User: The target is the flagellar assembly factor FliW from Rickettsiales.

Target sequence: MFPKGLIGFSDSKNFCFSRSTKNNYKHFKLLQSLDNEQLCFLTLPILLKNKFIKDEDLNNAIKNLELSKSNIAIVLLCSTKEIDGKLKLVVNSRAPVFIDIVTQSAFQYVLHNSNYSLTHLL

Starting minibinder: SDFNFDADELYDMIIDMALDMLQQGRPVSTFIKSKKVLKALLAFFKYAKKNKLPVTVKNFKEFVKQQ

Computed backbone of the complex, before any changes:
Amino acid sequence: MFPKGLIGFSDSKNFCFSRSTKNNYKHFKLLQSLDNEQLCFLTLPILLKNKFIKDEDLNNAIKNLELSKSNIAIVLLCSTKEIDGKLKLVVNSRAPVFIDIVTQSAFQYVLHNSNYSLTHLL
Amino acid sequence: SDFNFDADELYDMIIDMALDMLQQGRPVSTFIKSKKVLKALLAFFKYAKKNKLPVTVKNFKEFVKQQ
């Protein structure tokens, strides 16, 4: 459950994760709105040590959200972008989603470092 | 490490994921940001369902070529 919703979709608070139906895409999870059937996001789970966001910046976000590192899951929202006529896969590294797996509460947090991209190329 | 796809493999993966989402009855507009590609996907999905054609990347590509 997202008590504050997602940026741009503040009315959608109840979501569930479902797994991909294909093993080839096991790195990705679907985040489906239970409040709006027409709202579904592809997400990329990440670890604290990852190639997109410095662990320092993730740790600061976890602290500011008053969440526990031992009970956290982090996902990036995925989409596509057309660059030079080619479809590219991108992730929002500027506003990751933090999930407390014990309470099943989730929060999208805009990182303070403005150098992170909303459309980071994979 | 995890994302070393060539351009053709990436296109096929993106289309395949979008078609899989459509087959599950899920919207794809938050994932597919290209209006042209989104239109083609939705048109193909409707066509394939009507004609009982397998919803595959191969058939999508053939559908687009014939437009």

All structures and binding effects here are computed predictions, not measurements.

Does changing the binder's aspartate 20 to methionine and arginine 26 to lysine reduce binding?

Expert: Yes, predicted binding drops, so the start remains the running best. Asp20, in the first helix, hydrogen-bonds to target Thr21, while loop residue Arg26 hydrogen-bonds to target Ser18 and Gln32. The variant cannot be placed reliably, so losing these bonds is only a possible cause.

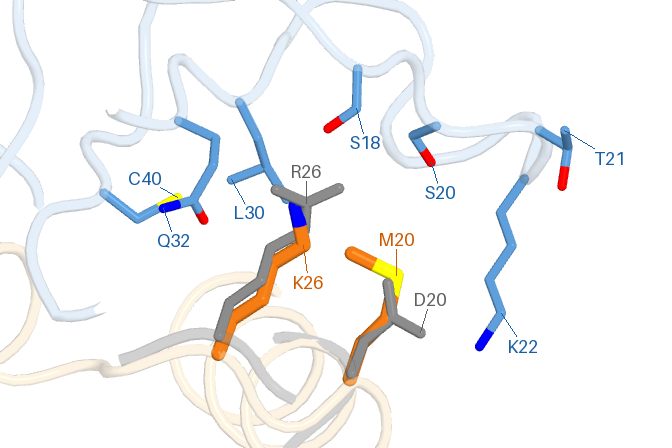
Aspartate 20 to methionine and arginine 26 to lysine, with old side chains gray, new ones orange, and target residues including Ser18, Thr21 and Gln32 blue. The close-ups each come from a single predicted structure, whose polar contacts are dashed; some don't hold up in repeat predictions, and the text doesn't count them.

User: Does methionine 21 to phenylalanine with phenylalanine 31 to leucine gain or lose affinity?

Expert: It gains predicted affinity and becomes the running best. Phe21, in the first helix, keeps methionine's contact with target Leu30. Loop residue Leu31 retains a backbone hydrogen bond to target Thr80 but gives up the ring's packing. The binder shifts, bringing its Phe5 against target Phe28 and Leu44. That new seating may help, but neither replacement can be credited alone.

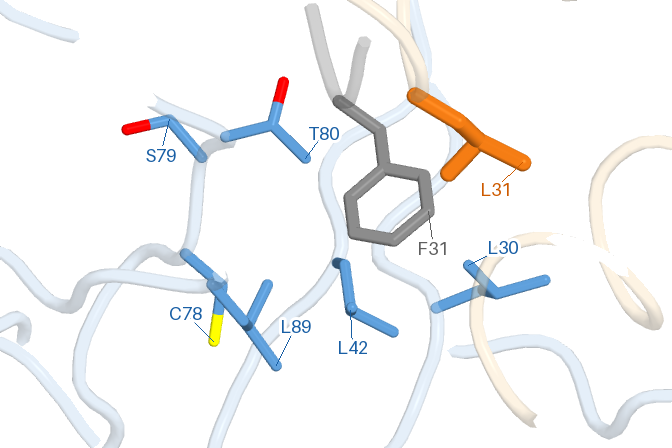
Phenylalanine 31 to leucine, with target Leu42, Ser79, Thr80 and Leu89.

User: Good or bad for binding: proline 27 to threonine and serine 34 to aspartate?

Expert: Bad, by prediction. Both are loop positions. Thr27 adds hydrogen bonds to the backbone of target Gln38, but Asp34 puts a negative charge beside target Glu82, which serine only grazed. Repulsion may outweigh the new bonds, though the binder also shifts.

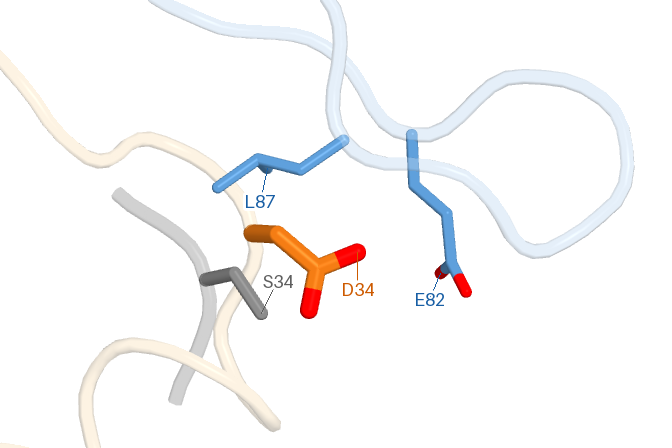
Serine 34 to aspartate, with target Glu82 and Leu87.

User: Does methionine 13 to leucine with arginine 26 to lysine weaken binding?

Expert: Yes, sharply in the prediction. In the running best, Met13 in the first helix rests against target Tyr25 and Phe28, and Arg26 hydrogen-bonds to target Gln32. No dependable pose emerges for the variant. Both losing designs with Lys26 lack one, hinting that arginine matters, although lysine is never tested alone.

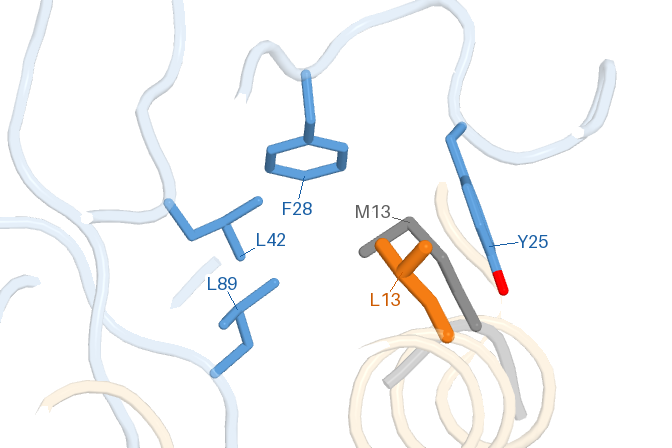
Methionine 13 to leucine, with target Tyr25 and Phe28.

User: How does affinity respond to aspartate 2 to glutamate and phenylalanine 21 to leucine?

Expert: It is expected to fall. Near the chain's start, Asp2 only brushes target Lys49, Asn50 and Lys51, and Glu2 makes no lasting contact. Leu21 loses the ring's contact with target Leu30, so its shorter reach seems the likelier cause.

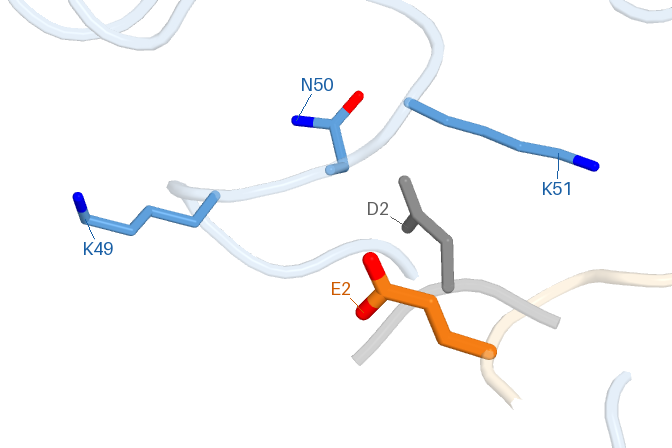
Aspartate 2 to glutamate, with target Lys49, Asn50 and Lys51.

User: Are methionine 13 to isoleucine and aspartate 16 to proline good or bad for binding?

Expert: Very bad, as modelled. Besides Met13's aromatic contacts, the pair removes Asp16's salt bridge to target Lys22 and hydrogen bond to target Tyr25. The new binding position is uncertain. Proline lacks the backbone hydrogen a helix needs, so it may also distort the first helix.

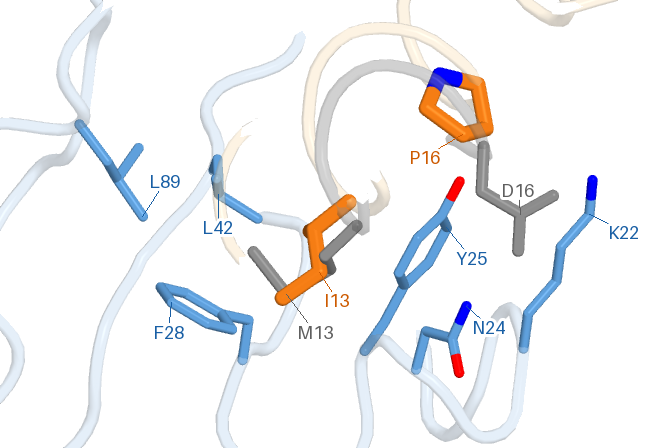
Methionine 13 to isoleucine and aspartate 16 to proline, with target Lys22, Tyr25 and Phe28.

User: Does leucine 10 to glutamate with threonine 30 to serine reduce binding?

Expert: Yes, computed binding falls. In the first helix, Leu10 lies against target Phe28, Leu89 and Leu122, whereas Glu10 forms a salt bridge with target Lys88 and a hydrogen bond to the Leu89 backbone. Loop residue Ser30 keeps threonine's bond to the backbone of target Cys40. The binder shifts and its Phe5 loses packing, but which replacement is responsible is unclear.

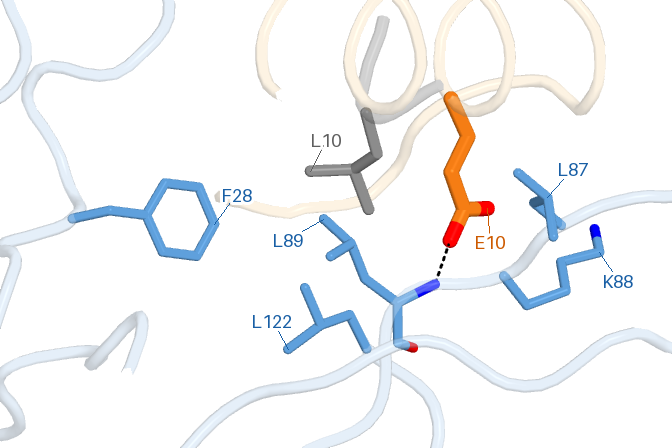
Leucine 10 to glutamate, with target Phe28, Lys88, Leu89 and Leu122.

User: Is affinity gained or lost with isoleucine 14 to threonine and lysine 33 to glutamate?

Expert: Much predicted affinity is lost. Ile14, in the first helix, packs against target Leu89, and loop residue Lys33 bonds through its backbone to target Thr80. The variant has no trustworthy pose. Threonine may be too polar for its site, and Glu33 may be repelled by target Glu82.

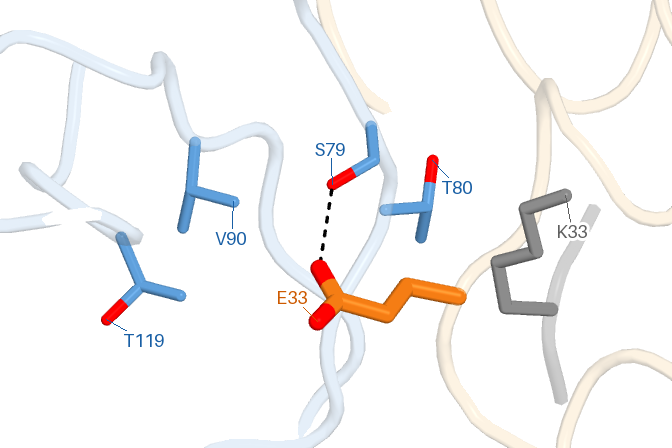
Lysine 33 to glutamate, with target Ser79 and Thr80.

User: Good or bad: proline 27 to phenylalanine and valine 37 to aspartate?

Expert: Good for predicted binding, and this is the new running best. Pro27 only leans on target Gln38, while Phe27 adds a backbone-to-backbone hydrogen bond with it and reaches target Leu39. Asp37, in the second helix, touches target Leu87 as valine did. Thr27 made that backbone bond in a losing design, so the ring's packing may matter too.

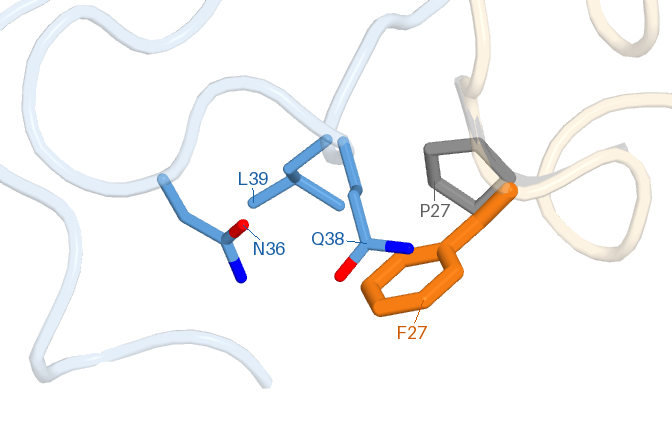
Proline 27 to phenylalanine, with the old binder overlaid on the new pose beside target Gln38 and Leu39.

User: Does changing the binder's leucine 10 to glutamate and leucine 42 to lysine reduce binding?

Expert: No, it increases predicted binding, and both replacements join the running best. Glu10 again engages target Lys88 and the Leu89 backbone. Binder position 42, in the second helix, has no steady target contact before or after. Leu10 now has only its Leu89 contact to give up, which may explain why the exchange fares better here, although the accompanying replacement also differs.

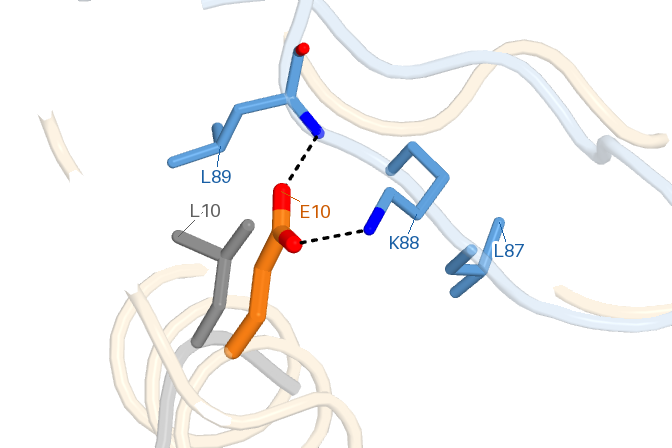
Leucine 10 to glutamate, with target Leu87, Lys88 and Leu89.

User: Does aspartate 16 to tyrosine with phenylalanine 27 to leucine gain or lose affinity?

Expert: It loses modelled affinity. Tyr16 touches target Lys22 but forfeits the salt bridge, along with the hydrogen bond to target Tyr25. Leu27 keeps the backbone bond to target Gln38 but misses Leu39. Either loss could account for the decline.

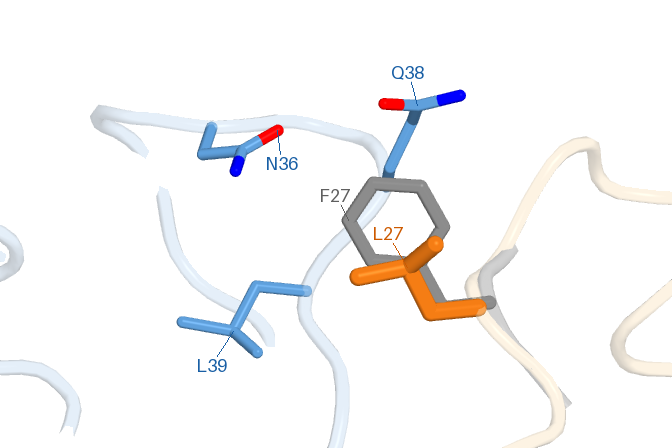
Phenylalanine 27 to leucine, with target Gln38 and Leu39.

User: Good or bad for binding: phenylalanine 21 to methionine and phenylalanine 27 to proline?

Expert: Bad, the prediction says. Phe21 now touches target Leu30 and Cys40, while Met21 keeps only Leu30. Pro27 lies along target Glu37 through Cys40 but cannot donate the backbone hydrogen bond to Gln38. Its broader contact apparently does not repay these losses.

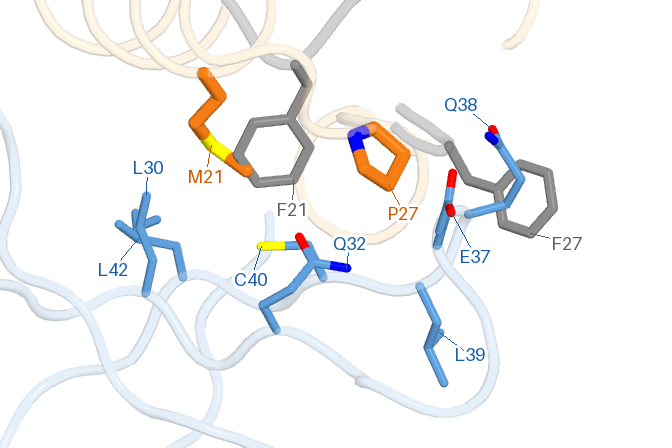
Phenylalanine 21 to methionine and phenylalanine 27 to proline, with target Leu30, Gln38, Leu39 and Cys40.

User: Does serine 1 to threonine with glutamate 10 to proline weaken binding?

Expert: Yes, a large drop is predicted. Ser1, at the chain's tip, hydrogen-bonds to target His27, and Glu10 pairs with target Lys88. The variant's placement is unresolved, but proline removes the charge and could disrupt the helix, making it the stronger suspect.

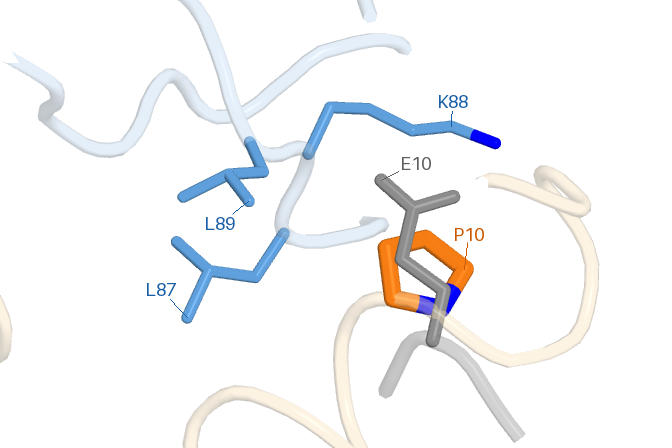
Glutamate 10 to proline, with target Lys88 and Leu89.

User: What happens to affinity with serine 1 to arginine and isoleucine 14 to valine?

Expert: Predicted affinity declines. Arg1 trades the bond to target His27 for one to the backbone of target Leu122. Ile14 fits among target Thr80, Leu87, Lys88 and Leu89, and the smaller valine loses Lys88. As with threonine, a shorter side chain may underfill this site.

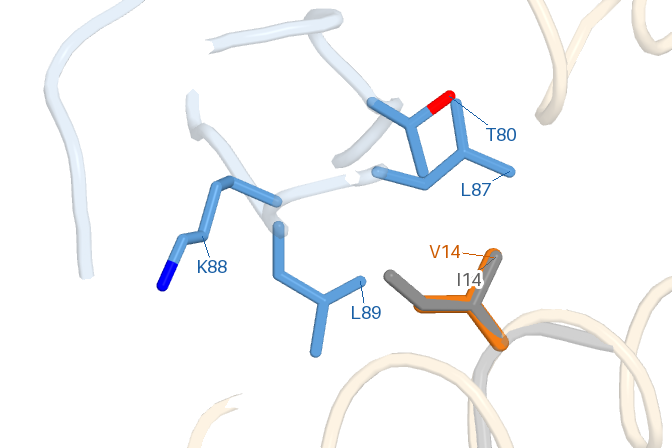
Isoleucine 14 to valine, with target Thr80, Leu87, Lys88 and Leu89.

User: Good or bad: arginine 26 to leucine and leucine 31 to tyrosine?

Expert: Bad for computed binding. Leu26 still packs against target Gln38 and Cys40 but cannot hydrogen-bond to Gln32. Tyr31 keeps leucine's contacts with target Leu42, Ser79 and the Thr80 backbone, and adds packing against Thr80 and Leu89. The lost arginine bond may outweigh that addition.

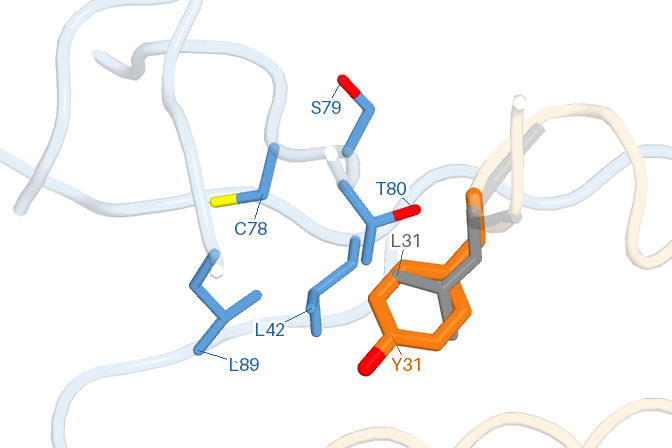
Leucine 31 to tyrosine, with target Leu42, Ser79, Thr80 and Leu89.

User: Does leucine 31 to phenylalanine with lysine 36 to phenylalanine reduce binding?

Expert: Yes, heavily, according to the prediction. Leu31 sits against target Leu42 and Ser79, and Lys36, in the second helix, forms a salt bridge with target Glu82. No convincing pose remains. Since the starting design accommodates Phe31, losing the salt bridge is a plausible cause, though this step does not isolate it.

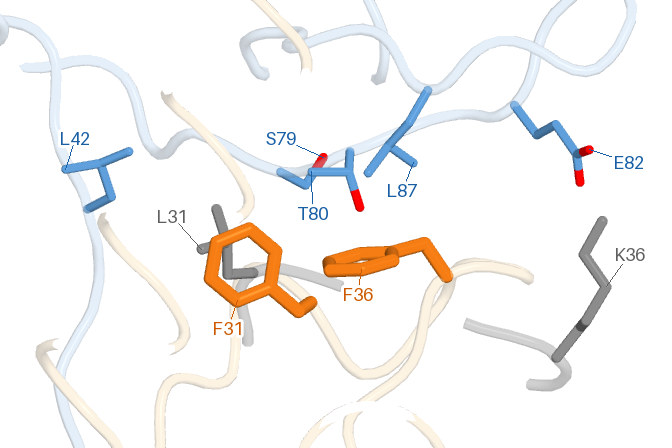
Leucine 31 to phenylalanine and lysine 36 to phenylalanine, with target Leu42, Thr80 and Glu82.

User: Which design is best overall, and what does this target want?

Expert: The best carries Glu10, Phe21, Phe27, Leu31, Asp37 and Lys42. It is predicted to bind far better than the start, with a confidently modelled interface.

Final sequence: SDFNFDADEEYDMIIDMALDFLQQGRFVSTLIKSKKDLKALKAFFKYAKKNKLPVTVKNFKEFVKQQ

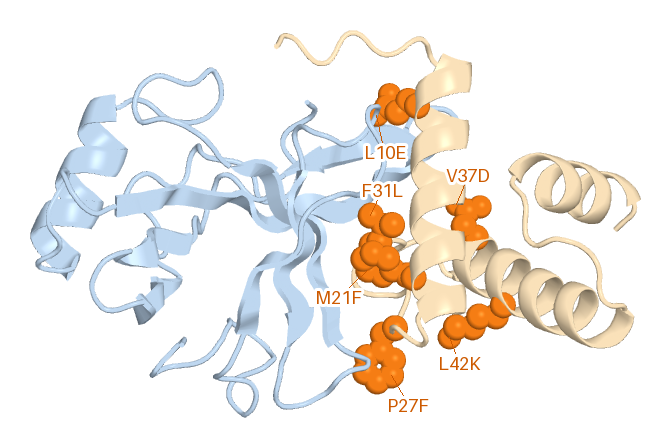
The whole final complex, with the target pale blue, the binder pale orange and side chains that differ from the start as orange spheres.

The predictions favor a first helix with a nonpolar face: Met13 and Met17 against target Tyr25, Ile14 against target Leu87 to Leu89, and Phe21 against target Leu30 and Cys40. Acidic side chains accompany them, with Asp16 meeting target Lys22 and, in the final setting, Glu10 meeting target Lys88.

In the following loop, they favor Arg26 bonding to target Gln32, an aromatic residue at 27 reaching target Leu39, and leucine at 31. Hydrogen bonds from binder positions 27, 30 and 31 hold the target backbone at Gln38, Cys40 and Thr80, and the binder's Lys36 complements target Glu82.

Because replacements come in pairs, individual preferences remain inferences. The predictions argue against prolines in the first helix, smaller side chains at 14 and 21, replacing Met13 or Arg26, and adding negative charge or removing positive charge beside target Glu82.